# Mutating a nanobody against a Phytophthora RXLR effector

The starting design is a 126-residue nanobody that sits with all three CDR loops against a largely helical surface of its target, a WY-domain RXLR effector from Phytophthora.

Target: MRKLSILLLFAAMSAASSMEHNTALRVGTIPSAAGANERQLTISASREERLAMPGLSTITELASTFSSTAQKAKLWLWLQMQTNPKDVFKALNLKQLRNTGTKLEKSPELLDWLRYTMAYRKMLGSPKFYQDGEIYLRLLKVAPERDLATFFQALYKIPDLKVVGENLQTAQYKLWRSMGMNPSNVADALGITKLLESGKIMSDPRYIVYFGYTEVWLGKLPLK

Starting nanobody: QVQLQESGGGLVQAGGSLRLSCAASGNILRIILMGWYRQAPGKERELVASITGLGTTDYADSVKGRFTISRDNAKNTVYLQMNSLKPEDTAVYYCAAIDALKTRGRGVPVSNISYWGQGTQVTVSS

Computed backbone of the complex, before any changes:
């Protein structure tokens, strides 16, 4: 996290698209082959688990957190092939979440995409691959900032994704700070300005996000 | 519109204690920071202690360990407990608040304060 200054976050967003292009070859074939290879992925992971391929223990450990057996096999194959999270995002058809109105934390596919992305970063052994700012920009394709803010707060209740939620909320704060957003701008982005003007206290995760950002604005919460 | 009402100032001997109170009224949900500033004769107004809406406190170095800021959310009141008072603590103490929807800049410089109380005199005799 100390390497994820606000400038590094935005530079990684720009540079990572170039790295994604170079490392995510033949993505179009993986979705069609993934359906055919789900049984082989399961067999391969089981058989190679103890034979010390680099990153195999990491792949097996993280794959155990995925939501279903069929999904596990597909994501396992993609991890073995080092498929870029951008292409997995497309293969899981996650952009359609924008059209459904479903709460993001209720999408097993979206949660598994986050798990896949963490496994991908860990397998490659460097925090510069597909950093939190890049994940945040991808998530903007499925929801506006106010829904992402509440989604990140909901991740705190999912044990293996709590740290992911913390890191993505930090990425959102870094972006807002880099854009010069004051608390009024953030209240507008979260859709709570009229509620704040009314003085009514409400149980709403957007207030938690808002007050967290006011700590950043006041200089009371350093962002690493 | 927010109004701030201070109370609790007065005269006290060195080594003594005072407790300042600041009651906020109006639309206080917008208040992201409340605090105490002081101004001694011939000096600029300076931060003494602050508390945010989430309860994060901060203190001037000269008062750390002697002063405690606290907040009663039910009464919308902020307190400054001042112990081990010194003559150098003599000043007019002002309650201050930052309105999130009116903030002009980052941090807590005097220029960012949205609302001030009228001030209460604290005099510490030797």
């Amino acid at each position: 996290m100390r390497k994820l200054s606000i400038l590094l976050l935005f530079a990684a967003m720009s540079a990572a698209s170039s790295m994604e292009h170079n490392t995510a070859l033949r993505v179009g074939t993986i979705p069609s082959a993934a359906g055919a290879n789900e049984r082989q992925l399961t067999i391969s992971a089981s058989r190679e688990e103890r034979l010390a391929m680099p990153g195999l223990s990491t792949i097996t450990e993280l794959a155990s957190t995925f939501s279903s057996t069929a999904q596990k096999a597909k994501l396992w194959l993609w991890l073995q092939m080092q498929t870029n999270p951008k292409d997995v995002f497309k293969a899981l058809n996650l952009k359609q979440l924008r059209n459904t109105g479903t709460k993001l934390e209720k999408s097993p596919e979206l949660l598994d995409w986050l798990r896949y992305t963490m496994a991908y970063r860990k397998m490659l052994g460097s925090p510069k691959f597909y950093q939190d700012g890049e994940i945040y920009l991808r998530l903007l394709k499925v929801a506006p900032e106010r829904d992402l803010a509440t989604f990140f707060q909901a991740l705190y209740k999912i044990p293996d994704l709590k740290v992911v939620g913390e890191n993505l909320q930090t990425a959102q704060y870094k972006l807002w700070r880099s854009m010069g957003m004051n608390p009024s701008n953030v209240a507008d982005a979260l859709g709570i300005t009229k509620l704040l003007e009314s003085g009514k206290i409400m149980s709403d995760p957007r207030y938690i996000v808002y007050f967290g950002y006011t700590e950043v604005w006041l200089g009371k919460l350093p962002l690493k | 519109q927010v109004q701030l009402q201070e109370s609790g100032g007065g005269l006290v001997q060195a080594g003594g204690s005072l407790r300042l109170s600041c009651a906020a009224s109006g639309n206080i949900l917008r208040i992201i920071l409340m605090g105490w500033y002081r101004q001694a004769p011939g000096k600029e107004r300076e931060l003494v202690a602050s508390i945010t809406g989430l309860g994060t406190t901060d203190y001037a170095d000269s008062v750390k360990g002697r002063f405690t800021i606290s907040r009663d959310n039910a009464k919308n009141t902020v307190y400054l407990q001042m112990n081990s008072l010194k003559p150098e603590d003599t000043a007019v103490y002002y309650c201050a608040a930052i309105d999130a929807l009116k903030t002009r800049g980052r941090g807590v410089p005097v220029s960012n304060i949205s609302y001030w109380g009228q001030g209460t005199q604290v005099t510490v005799s030797s």

Residues are numbered sequentially along each chain, not by an antibody scheme. All structures and binding outcomes here are computed, and none has been measured.

In CDR1, N27 hydrogen-bonds to the backbone of target L196 and E197, while L29, I32 and L33 lie against mostly nonpolar residues, including target F211 and L218. In CDR2, T52 and T56 hydrogen-bond to target E215, and D58 forms a salt bridge with target K220. CDR3 reaches target P183, S184 and W217.

Each variant mutates the template, the best nanobody so far, and is compared with it.

## 1. R30->D + T56->H

R30 in CDR1 only grazes target L196. T56 in CDR2 hydrogen-bonds to target E215 and rests against K220.

By the model, this variant is far less likely to bind, and it is dropped. No reliable pose emerges, so contacts cannot show whether the charge reversal, the bulkier histidine or both are responsible.

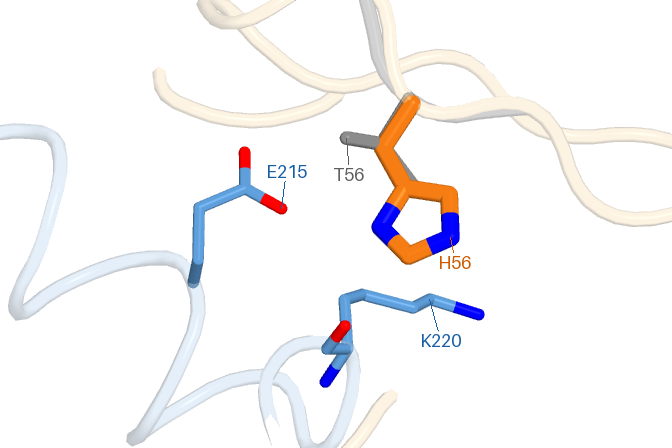
T56->H, with the variant overlaid on the earlier pose near target E215 and K220; the old side chain is gray, the new one orange and target residues blue. The close-ups each come from a single predicted structure, whose polar contacts are dashed; a bond that most other predictions lack is treated as absent in the text.

## 2. L29->S + R106->G

L29 in CDR1 lies against target L196, G199, Y207 and F211. R106 in CDR3 touches target R177 and W217 and hydrogen-bonds to the R177 backbone.

Predicted affinity is higher, and the variant becomes the template. S29 meets target E197, while G106 hardly reaches W217. Binder A100 gains target P183 as T103 loses it, and N27 loses its hydrogen bonds. These contacts do not explain the gain. Removing a positive charge beside target R177 may help, but neither mutation is tested alone.

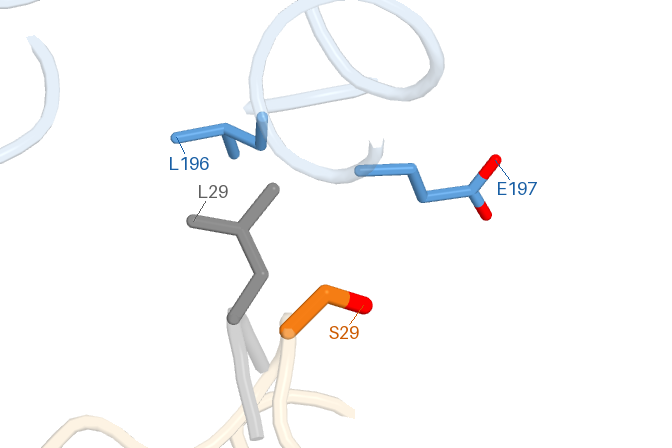
L29->S near target L196 and E197, with the old binder overlaid on the new pose.

## 3. L33->I + S50->L

L33 in CDR1 packs against target L218, and S50 in CDR2 sits at the edge of contact with target K220.

Predicted affinity is much lower, and the template stands. The model finds no dependable pose. A beta-branched isoleucine may fit poorly against target L218, or leucine may crowd the space near K220; the pair cannot be separated.

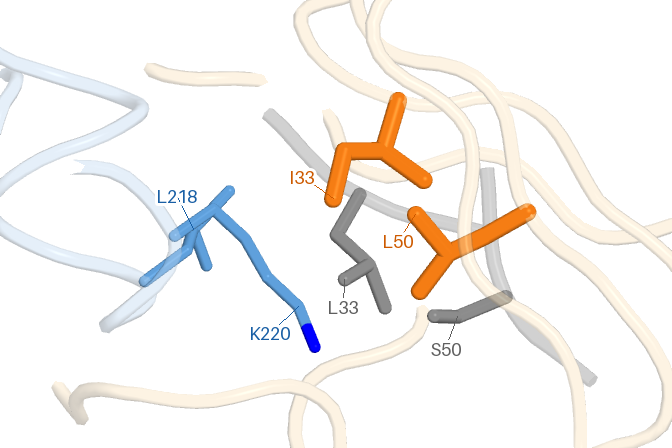
L33->I + S50->L, with target L218 and K220.

## 4. G107->Y

G107 in CDR3 makes a backbone-to-backbone hydrogen bond with target W217.

The variant is less likely to bind, by the model, and is set aside. Y107 lies against target L218, the backbone bond disappears and the pose shifts. Binder A100 moves from target P183 to Y210, and binder L101 from target S184 to L196. Glycine allows close approaches and unusual backbone angles, so a large ring here probably forces the loop to resettle.

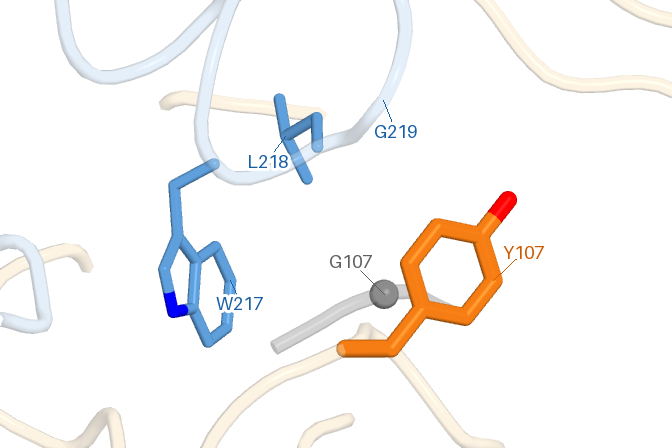
G107->Y near target W217, L218 and G219, with the old binder overlaid on the new pose.

## 5. T56->H

The threonine that hydrogen-bonds to target E215 and touches K220 is now replaced alone.

Predicted affinity is lower, so T56 stays. H56 touches target E215 without bonding to it, and binder T52 loses target L218. New contacts, including a hydrogen bond from binder S50 to target K220, evidently do not compensate. The missing bond to the glutamate is a plausible cause. The drop is milder than in variant 1, which hints that R30->D added harm there, although the templates differ.

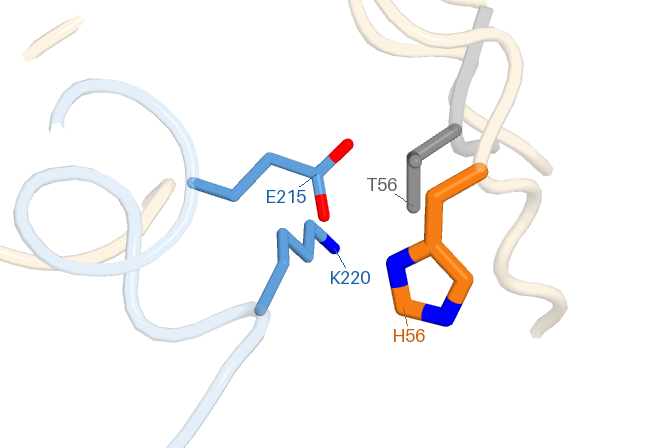
T56->H beside target E215 and K220.

## 6. V108->T

V108 in CDR3 makes only glancing contact with target L218 and K220.

The model rates this variant more likely to bind, and it is the new template. T108 touches the same residues just as lightly, so contacts offer no explanation. Threonine keeps valine's shape but swaps a methyl for a hydroxyl, which may suit a partly exposed position near a lysine.

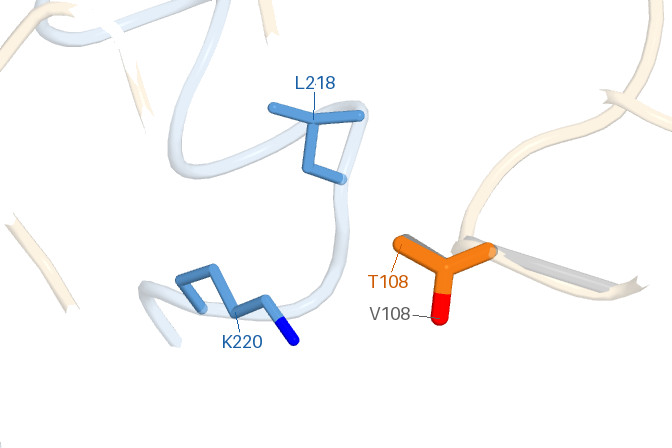
V108->T near target L218 and K220, with the old binder overlaid on the new pose.

## 7. S29->L + A100->G

S29 in CDR1 brushes target L196 and E197. A100 in CDR3 lies against target P183 and S184, and its backbone hydrogen-bonds to target N182 and S184.

Predicted affinity is higher, and both mutations are carried forward. The pose shifts, placing the restored L29 against target G199 and I201, while G100 bonds to S184 through its backbone. Binder N27 recovers its hydrogen bonds and I32 reaches target P183, though binder L101 and T103 lose bonds to target N182 and W217, respectively. Removing the alanine methyl may let CDR3 settle closer, but leucine could also contribute.

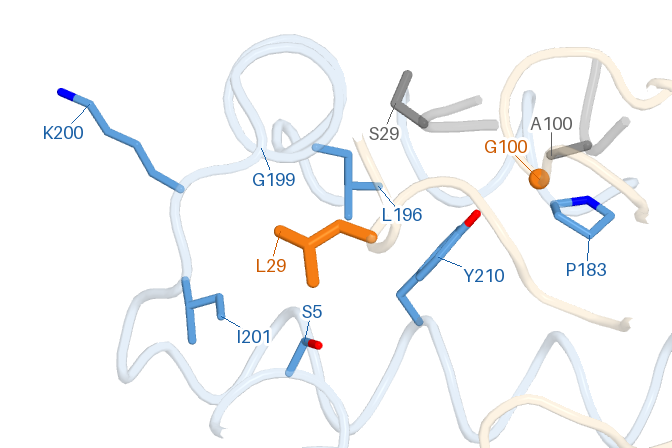
S29->L + A100->G among target residues including P183, G199, I201 and Y210.

## 8. I28->D + G53->F

I28 in CDR1 has no persistent target contact, and G53 in CDR2 just skims target E215.

Predicted affinity is essentially unchanged, and the template is kept. D28 still has no steady partner, while F53 meets target F211. An added aromatic contact therefore need not improve a design, although the two mutations could be offsetting each other.

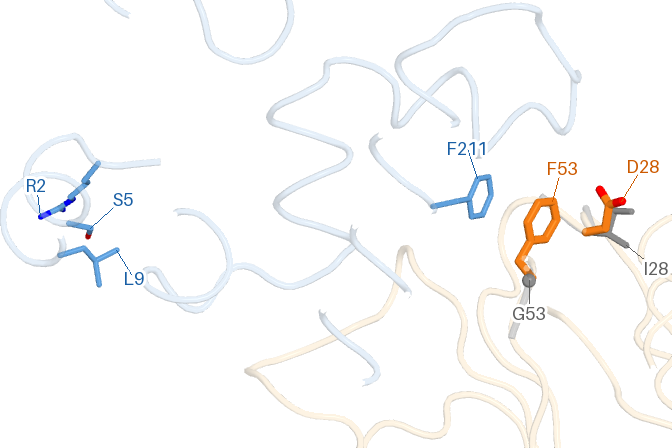
I28->D + G53->F, with target R2, S5, L9 and F211.

## 9. G100->P + N112->D

Both positions are in CDR3. The G100 backbone hydrogen-bonds to target S184, and N112 rests on target W217.

This variant is far less likely to bind, by the model, and is discarded. P100 touches target Y210 and loses the bonds to S184, while D112 stays on W217. Binder T103 loses its packing and backbone bond with target N182, and N27 its bond to target L196. Proline is rigid and lacks a backbone NH, so it probably distorts the loop, though the new negative charge may also cost something.

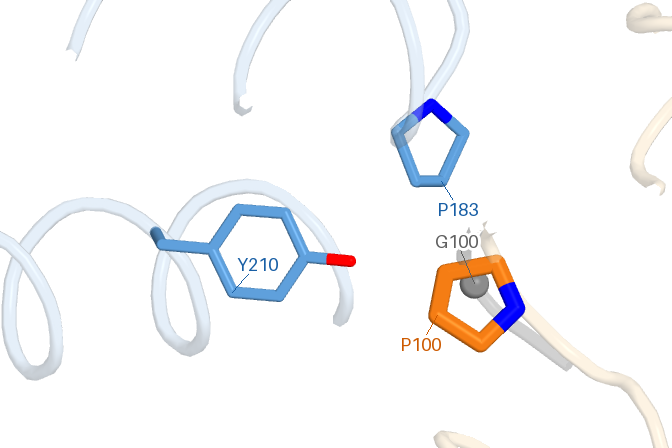
G100->P beside target P183 and Y210.

## 10. N27->Y + G100->M

N27 in CDR1 hydrogen-bonds to the backbone of target L196 and E197, and G100 in CDR3 to target S184.

Predicted affinity is far lower, so neither mutation is kept. Y27 scarcely touches target E197. M100 reaches target A187, L196 and Y210 but gives up the S184 bonds, and binder I32 loses target P183 and W217. Nonpolar bulk seems a poor exchange for close polar contacts, though the blame cannot be divided between the sites.

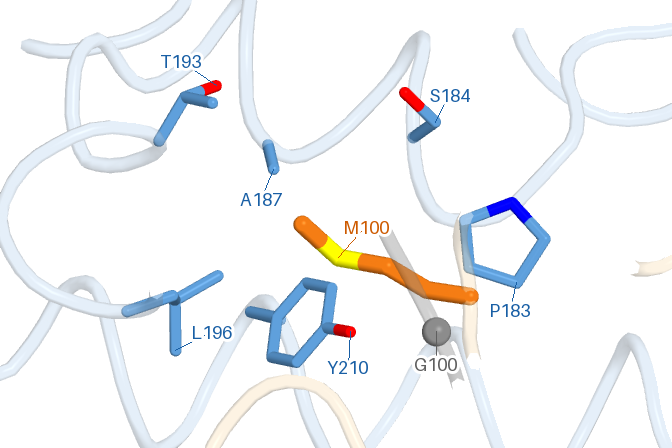
G100->M among target P183, S184, A187, T193, L196 and Y210.

## 11. L54->F + T56->H

In CDR2, L54 lies against target F211 and E215 and bonds to E215 through its backbone. T56 bonds to the same glutamate and touches target K220.

The variant is about as likely to bind as the template, by the model, and is not adopted. F54 and H56 reproduce the old contacts. Unlike in variant 5, histidine keeps the hydrogen bond to target E215, which suggests that this bond matters more than the residue supplying it.

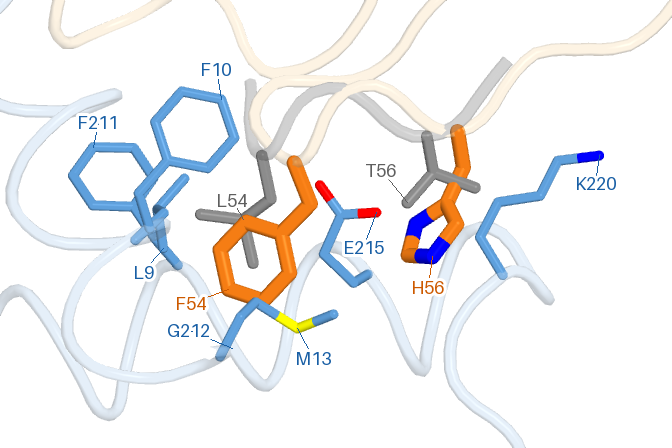
L54->F + T56->H among target residues including F211, E215 and K220.

## 12. L29->Y + L101->M

L29 in CDR1 touches target G199 and I201. L101 in CDR3 lies against target L196 and E197, with its backbone bonded to S184.

The model gives a lower predicted affinity, and the template stays. Y29 keeps its neighbors and adds target I6. M101 spreads over target S184, A187, L196 and Y210 but loses the backbone bond. Binder T103 also loses some contact with target N182 and S184, and I32 leaves target P183. Disturbance around S184 may explain the drop, but either mutation could cause it.

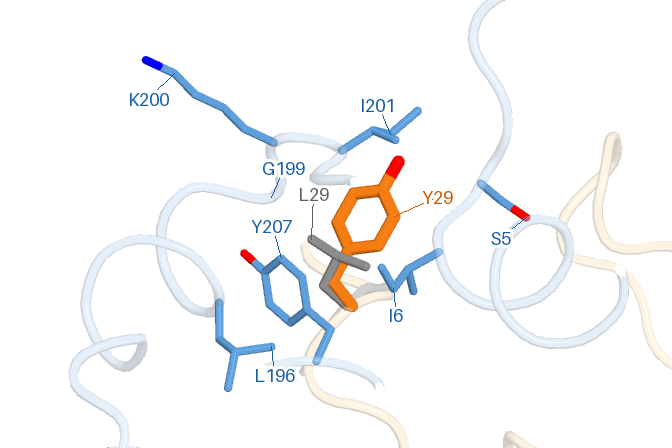
L29->Y among target residues including I6, G199 and I201.

## 13. L29->A + G53->A

L29 in CDR1 rests against target G199 and I201, while G53 in CDR2 is only marginally in contact with target E215.

Predicted affinity holds level, and the template is retained. A29 keeps leucine's partners, A53 touches target F211, and binder L101 gains target T193. Position 29 apparently does not need a full leucine side chain, at least alongside A53.

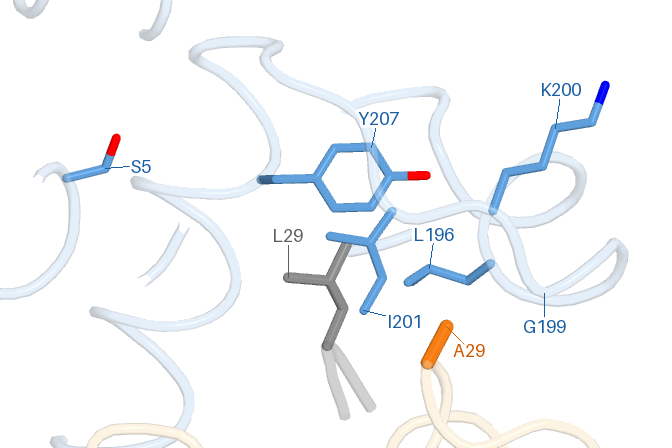
L29->A among target residues including L196, G199 and I201.

## 14. T56->N + N112->V

T56 in CDR2 bonds to target E215 and touches K220, and N112 in CDR3 lies against target W217.

By the model, binding is about equally likely, so the template remains. N56 preserves the hydrogen bond to target E215, again consistent with its importance. The pose shifts: V112 meets target L221, and binder D58 trades its salt bridge from target K220 to K224. The lysines seem able to stand in for each other.

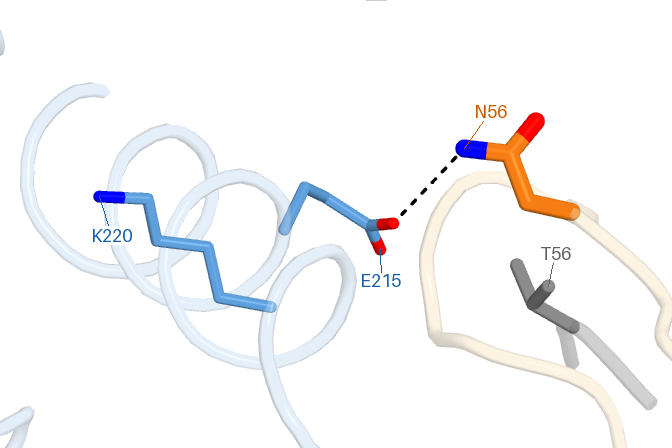
T56->N beside target E215 and K220.

## 15. T103->V

T103 in CDR3 touches target N182, P183 and W217, and hydrogen-bonds to N182 and S184 through both side chain and backbone.

Predicted affinity stays about the same, and T103 is kept. V103 retains the packing but none of the hydrogen bonds. Shape may matter most here, since polar groups must shed water to bond with each other and can gain little overall.

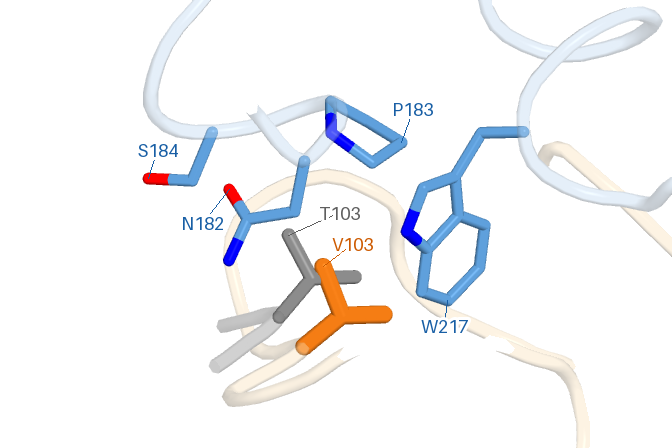
T103->V among target N182, P183, S184 and W217.

## The resulting design

Variant 7 is the best overall, with a confidently modelled interface and a predicted affinity far higher than the starting design's. Because L29 is restored, its net mutations are A100->G + R106->G + V108->T, all in CDR3.

Final nanobody: QVQLQESGGGLVQAGGSLRLSCAASGNILRIILMGWYRQAPGKERELVASITGLGTTDYADSVKGRFTISRDNAKNTVYLQMNSLKPEDTAVYYCAAIDGLKTRGGGTPVSNISYWGQGTQVTVSS

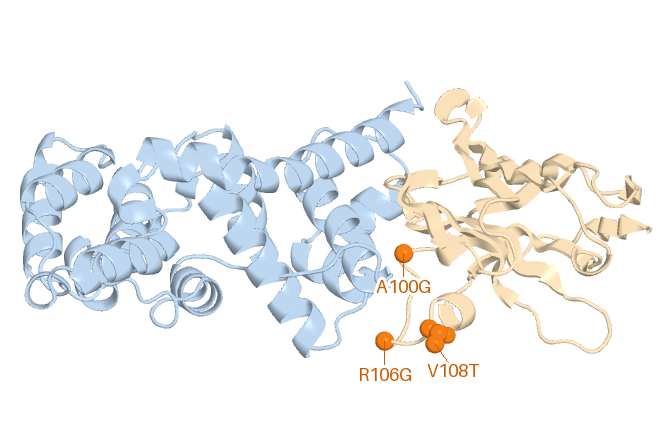
The final complex, with the target pale blue, the binder pale orange and side chains that differ from the start as orange spheres.

## What this target wants from a binder

The predictions favor a compact, flexible CDR3 whose backbone at binder positions 100 and 101 can hydrogen-bond to target S184. The best design has glycine at 100, 106 and 107 and leucine at 101. Threonine is preferred to valine at 108, while either fills position 103 against target P183 and W217.

In CDR1, the favored arrangement bonds N27 to the backbone of target L196 and E197, with nonpolar I32 and L33 against L218 and, for I32, the nearby Y210 and W217. Leucine or alanine serves at 29. In CDR2, it supplies hydrogen-bond donors at 52 and 56 for target E215, leucine or phenylalanine at 54 for target F211, and an acidic residue at 58 for a target lysine.

The predictions disfavor tyrosine at 107 and a residue at 56 that fails to bond to target E215. Proline or methionine at 100, Y27, Y29, D30, I33, L50, M101 and D112 in the binder also deserve caution, although each appears only in a paired mutation. Added bulk brings no predicted gain in these variants, even where it creates new contacts.